The target was diamine N-acetyltransferase, with the sequence: MTQDTKLSLREVTASTVRTICRLEVMEHQKRFVAPNSVSIAQAYFCEEAWFRAIYHEDTPVGFLMLHEELEKGQYFLWRFMIDKEHQGKGYGKEALQLLVDRIKGMPNATGLTLSCVPSADGPEDFYKKLDFSFTGEIDVGEKVYRLDF

The starting nanobody, numbered sequentially rather than by an antibody scheme, was: QVKLEESGGGLVQAGGSLRLSCAASERSLILFAMAWFRQAPGAEREFVAVIREFGDITYYADSVKGRFTISRDNAKVTVYLQMNNLKREDTAVYFCAVSVIPSRRMFLSGKSYWGQGTQVTVSS

All structures and changes in binding described here were computed, and none was measured.

The first round made the substitution Y59F in the nanobody's CDR2, where Tyr59 rested against Val140, Gly141 and Glu142 of the target. The change was predicted to be neutral, and the starting design remained the running best. Phe59 kept Val140 and Gly141 as partners and exchanged Glu142 for Val117, which suggested that the tyrosine hydroxyl added little in this setting.

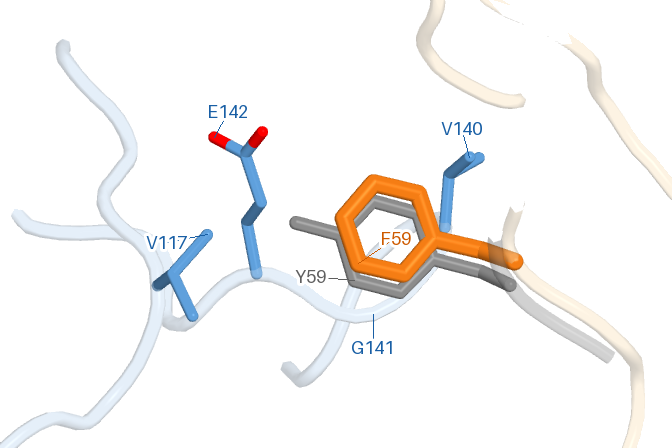
Y59F is shown with the old side chain in gray, the new one in orange, and target residues Val117, Val140, Gly141 and Glu142 in blue. In every panel, a dashed line is a polar contact in that particular model; the description keeps to bonds found in a majority of the models.

The second round tested V100L in CDR3, where Val100 touched the target's Cys46 and Trp78. The variant ranked higher and became the running best. Leu100 held both contacts and also reached the target's Gln42, so the longer hydrophobic side chain probably filled the space better. The gain came even though the binder's Phe32 drew away from the target's Gln42 and Phe45, and its Tyr59 from Val140.

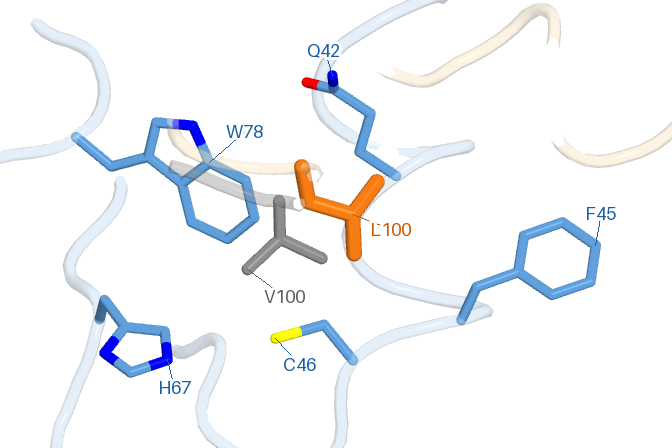
V100L is shown among target residues Gln42, Phe45, Cys46, His67 and Trp78.

Next came P102L, at a CDR3 proline that only grazed the target's Asp139 and Val140. The calculation disfavored it, and the proline stayed. Leu102 made fuller contact with Val140, so the contacts did not explain the drop. One possibility was that proline's restraint on the loop was worth more than this added packing.

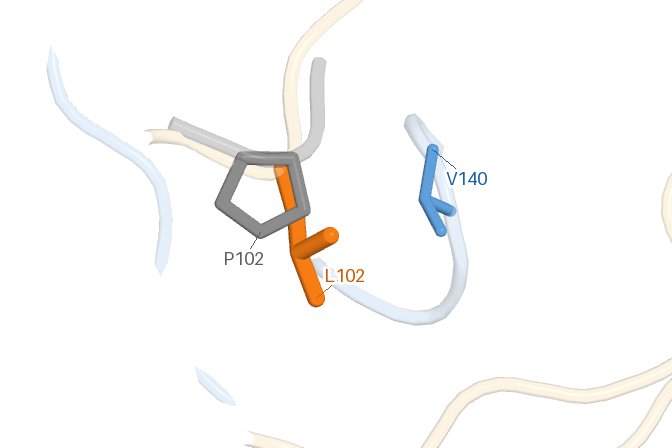
P102L is shown beside the target's Val140.

Round four tried P102Y at the same proline, on the fringe of the target's Asp139 and Val140. This variant ranked far lower than the running best and was discarded. Tyr102 merely brushed the target's Trp78, and the nanobody shifted its pose. The binder's Glu53 and Leu100 lost their packing against the target's Gln42, and Leu100 also left Cys46, although the binder's Phe32 regained Gln42. The bulky ring apparently could not fit without disturbing its neighbors.

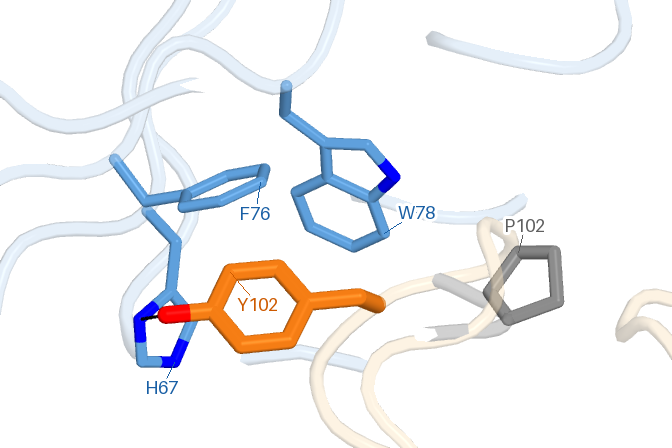
P102Y is shown near target residues His67, Phe76 and Trp78, with the old binder laid onto the new pose.

Round five combined L31N and R105Y. In CDR1, Leu31 lay against the target's Ala41 and Phe45 and made a backbone hydrogen bond to Gln42. In CDR3, Arg105 formed a salt bridge with the target's Glu69 and a hydrogen bond with Gln74. The pair was predicted to be strongly deleterious and was dropped. The variant could not be placed reliably on the target, so its contacts were unknown. Lost hydrophobic packing, a lost charge pair or both could have been responsible.

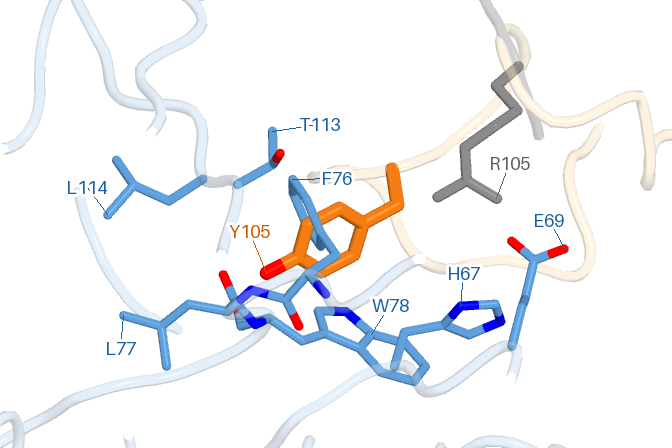
R105Y is shown near target residues including His67, Glu69, Phe76 and Trp78, with the variant laid onto the earlier design's pose.

In round six, L31S alone replaced the leucine that met the target helix at Ala41, Gln42 and Phe45. The calculation strongly disfavored it, and Leu31 was retained. Again no trustworthy pose emerged. A small polar serine cannot cover a hydrophobic patch as leucine does, and the result suggested that this patch helped anchor the nanobody.

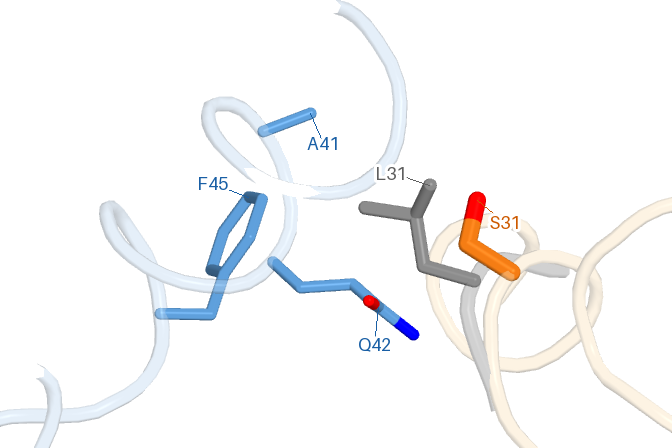
L31S is shown with target residues Ala41, Gln42 and Phe45, the variant laid onto the earlier design's pose.

Two CDR3 substitutions, L100P and F107L, followed. Leu100 had contacted the target's Gln42, Cys46 and Trp78, while Phe107 leaned on Val140. The variant ranked far lower, and neither change was kept. Pro100 still met Cys46 and Trp78 but not Gln42, and Leu107 had no lasting contact with the target. Among other shifts, the binder's Leu31 lost the target's Ala41. Either a backbone constrained by proline or the missing aromatic ring might have unsettled the loop.

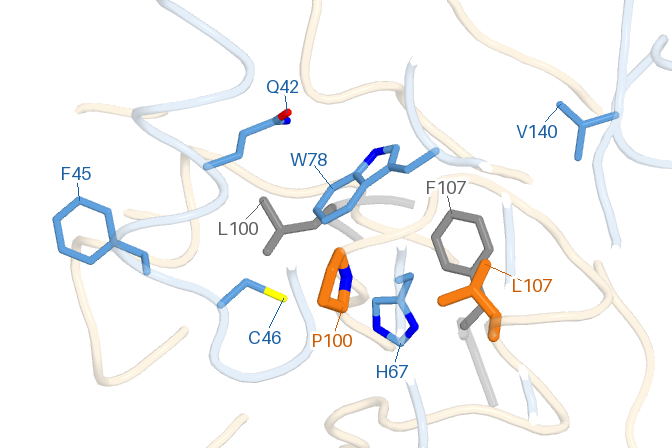
L100P and F107L are shown with target residues Gln42, Phe45, Cys46, His67, Trp78 and Val140.

Round eight made Y59Q, at a tyrosine that in the running best sat against the target's Gly141. The ranking was essentially unchanged, and Tyr59 stayed. Gln59 only skimmed the target's Val117, Val140 and Gly141. Together with Y59F, this implied that neither the hydroxyl nor the ring was essential at this stage.

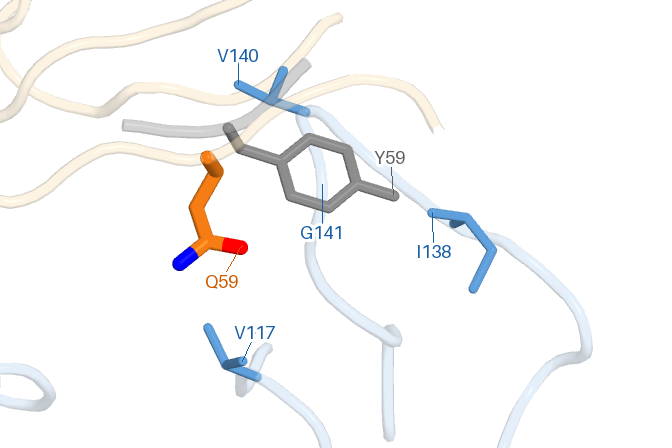
Y59Q is shown near target residues Val117, Ile138, Val140 and Gly141.

In round nine, F107R replaced the CDR3 phenylalanine that touched the target's Val140. It was predicted to be strongly deleterious and was not adopted. Arg107 found no stable partner on the target. The binder's Arg105 gained a backbone hydrogen bond to the target's Asp139 but lost its salt bridge with Glu69, and the binder's Met106 left the target's His67. These knock-on effects suggested that Phe107 helped hold CDR3 in shape.

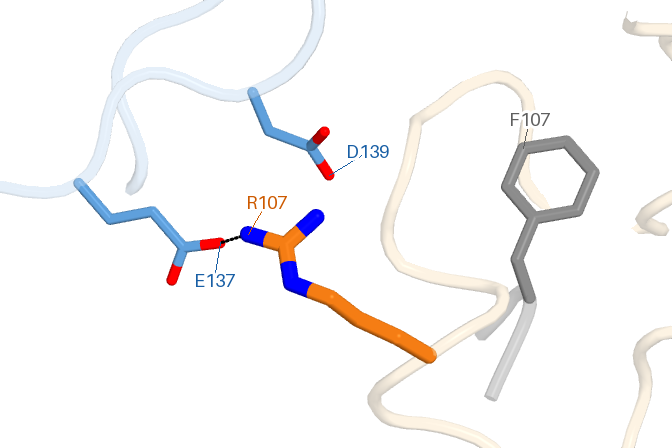
F107R is shown near target residues Glu137 and Asp139, with the old binder laid onto the new pose.

Round ten paired L100R with R104D. Leu100 was nestled against the target's Gln42, Cys46 and Trp78, and Arg104 made a backbone hydrogen bond to Asp139. The pair ranked far below the running best and was set aside. Arg100 made only glancing contact with the target's Phe45, Cys46 and Trp78. Asp104 kept the backbone bond and touched Val140, but brought its negative charge close to Asp139. A charge on a hydrophobic surface and repulsion between acids were both plausible causes, which this round could not separate.

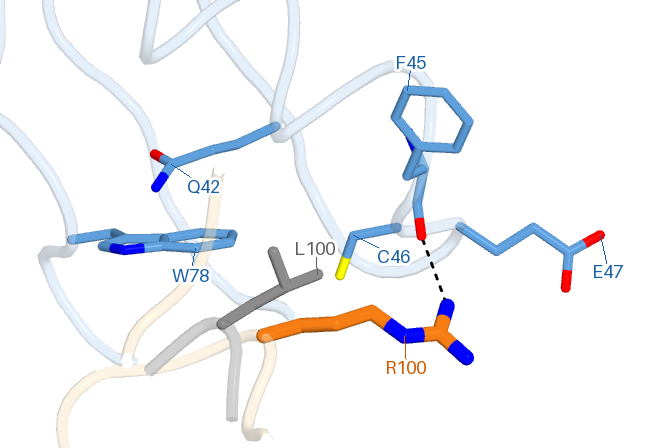
L100R is shown among target residues Gln42, Phe45, Cys46, Glu47 and Trp78.

Round eleven introduced L31E at the leucine covering the target's Ala41 and Phe45. Strongly disfavored by the calculation, it was discarded. No dependable pose was found. Glutamate is much closer to leucine in size than serine is, so the position seemed to need hydrophobic character, with bulk alone being insufficient.

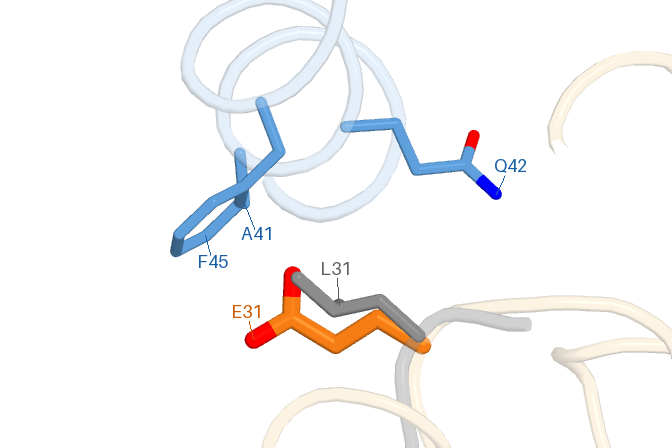
L31E is shown with target residues Ala41, Gln42 and Phe45, the variant laid onto the earlier design's pose.

The next substitution was R104L, at the CDR3 arginine whose backbone bonded to the target's Asp139. It was predicted to be beneficial and joined V100L in the running best. Leu104 preserved that bond, which needs no particular side chain, and the binder's Leu100 gained contact with the target's Phe45. Since Leu104 made no new contact itself, the benefit may have been indirect, through a better-seated loop.

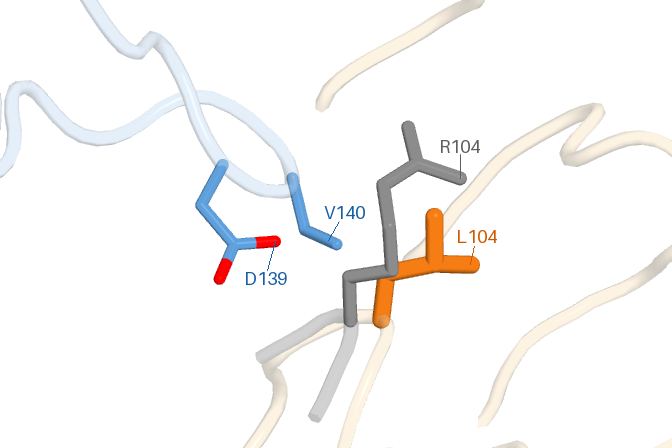
R104L is shown beside target residues Asp139 and Val140.

Round thirteen tested I57T in CDR2, where Ile57 lay along the target's Arg31. The variant ranked level with the running best and was not carried forward. The smaller, more polar Thr57 scarcely reached Arg31, suggesting that this contact contributed little.

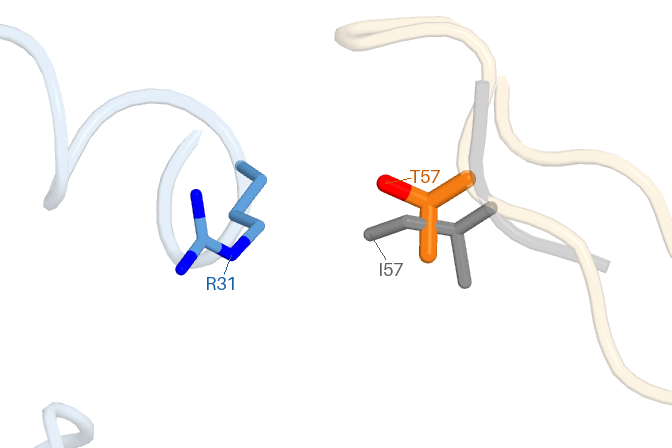
I57T is shown next to the target's Arg31.

Round fourteen combined I101V and R105A in CDR3. Ile101 fitted against the target's His67, Phe76 and Trp78, while Arg105 paired with Glu69 near the like charge of Lys72. The variant ranked lower, so both original residues stayed. Val101 kept only a faint touch on Trp78, and Ala105 made a backbone hydrogen bond to the target's Asp139 but could form no salt bridge. Reduced packing on the aromatic cluster and the missing charge could each have contributed.

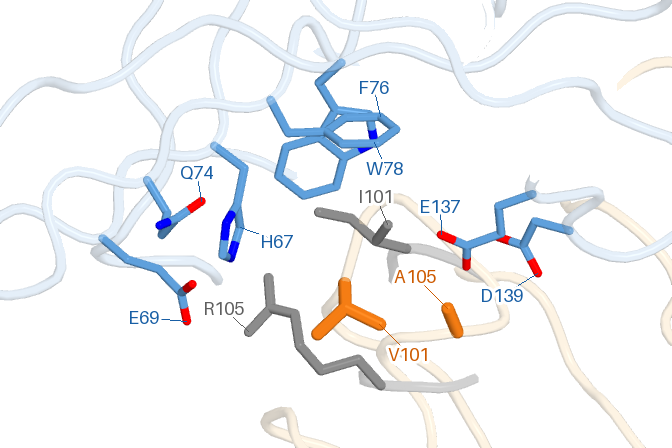
I101V and R105A are shown with target residues including His67, Glu69, Phe76, Trp78 and Asp139.

In round fifteen, S28M was made together with P102L. Ser28 in CDR1 touched the target's Phe45, and Pro102 lay just within reach of Asp139 and Val140. The calculation favored the pair, and both entered the running best. Met28 rested on Phe45, plausibly offering the ring more nonpolar surface, while Leu102 met the target's Val140 and Glu142. P102L alone had ranked lower earlier, so either Met28 outweighed its cost or the leucine fitted better in the new context, which included Leu104. No variant isolated S28M to settle the question.

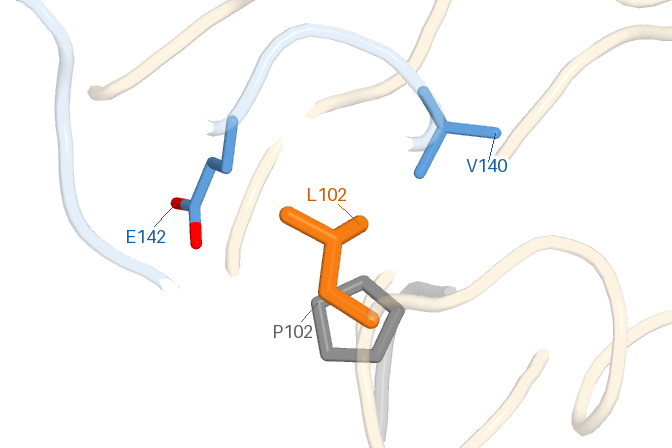
P102L is shown with target residues Val140 and Glu142.

Round sixteen tried R105K, at the arginine that bridged to the target's Glu69 and hydrogen-bonded to Gln74, close to Lys72. The substitution was predicted to be neutral, and Arg105 remained. Lys105 reproduced both the salt bridge and the hydrogen bond, so either long, positively charged side chain appeared to serve.

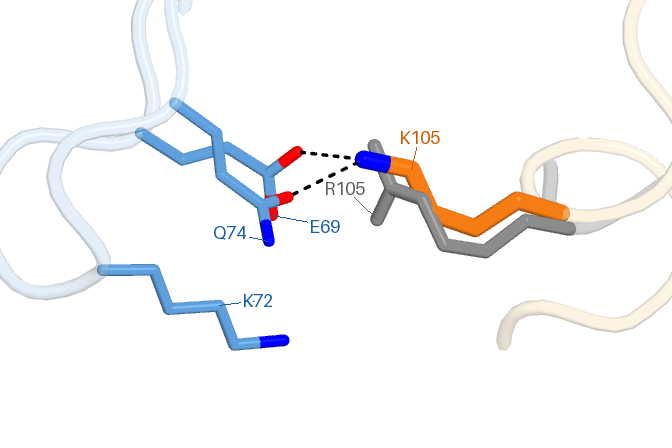
R105K is shown with target residues Glu69, Lys72 and Gln74.

F54Y came next, in CDR2, where Phe54 lay across the target's Arg31, Phe32, Val33 and Ala34. The calculation neither favored nor disfavored it, leaving the running best as it was. Tyr54 kept all of those contacts except Arg31. The shared ring probably did the work, with the hydroxyl bringing no net gain.

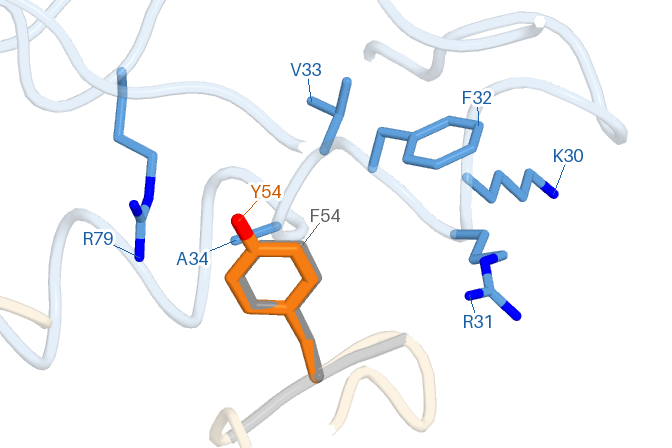
F54Y is shown with the target's Lys30 through Ala34 and Arg79.

Round eighteen made I30V, at a CDR1 isoleucine with no persistent target contact. The variant ranked about the same, and Ile30 was kept. Val30 likewise stayed clear of the target, which probably explained why trimming it by a carbon mattered so little.

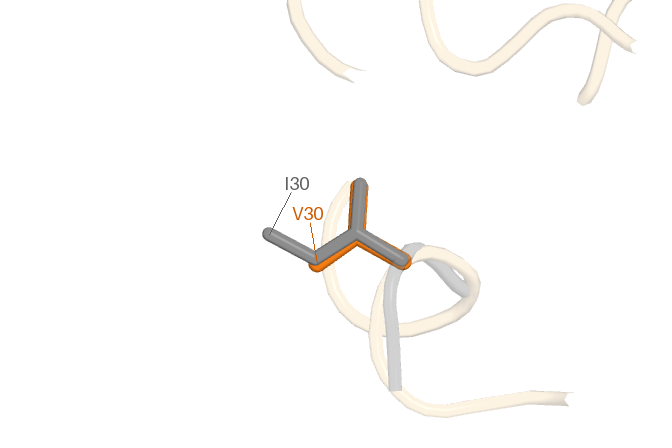
I30V is shown with no target residue close enough to be drawn.

The best design overall carried S28M, V100L, P102L and R104L. It ranked far higher than the starting nanobody, and its interface was predicted with confidence. Its sequence was: QVKLEESGGGLVQAGGSLRLSCAASERMLILFAMAWFRQAPGAEREFVAVIREFGDITYYADSVKGRFTISRDNAKVTVYLQMNNLKREDTAVYFCAVSLILSLRMFLSGKSYWGQGTQVTVSS

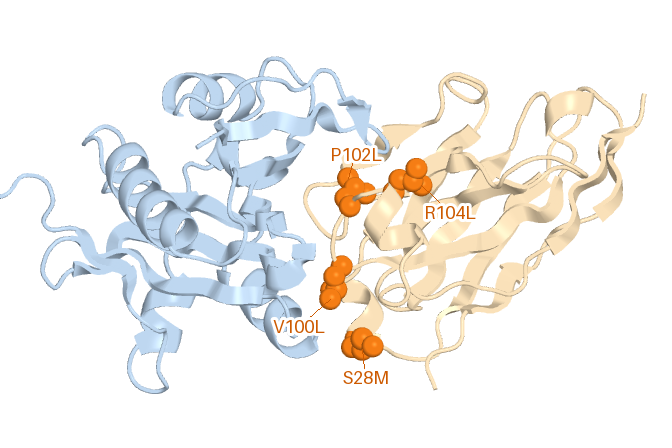
The final complex is shown with the target in pale blue, the binder in pale orange, and the side chains that differ from the start as orange spheres.

Taken together, the predictions favored a binder that covered the target's Ala41, Phe45 and aromatic cluster of His67, Phe76 and Trp78 with medium-sized hydrophobic side chains. On the binder, that meant leucine at 31, leucine in preference to valine at 100, and probably isoleucine at 101. Leucine was also favored over arginine at 104, and Phe107 appeared to support CDR3. Met28 and Leu102 were favored when introduced as a pair.

Around this core, the modelled interface matched charges. Binder position 105 suited arginine or lysine opposite the target's Glu69. The binder's Arg52, Glu53 and Lys111 formed salt bridges with the target's Glu142, Arg79 and Glu48, respectively, although none was varied. Binder position 54 accepted phenylalanine or tyrosine, and positions 30, 57 and 59 tolerated the changes tried.

The predictions argued against polar or charged residues at binder position 31, tyrosine at 102, and replacing Phe107. With less certainty, because they appeared only in pairs, they also argued against proline or arginine at 100, a shorter side chain at 101, an acid at 104 beside the target's Asp139, and removing the positive charge at 105.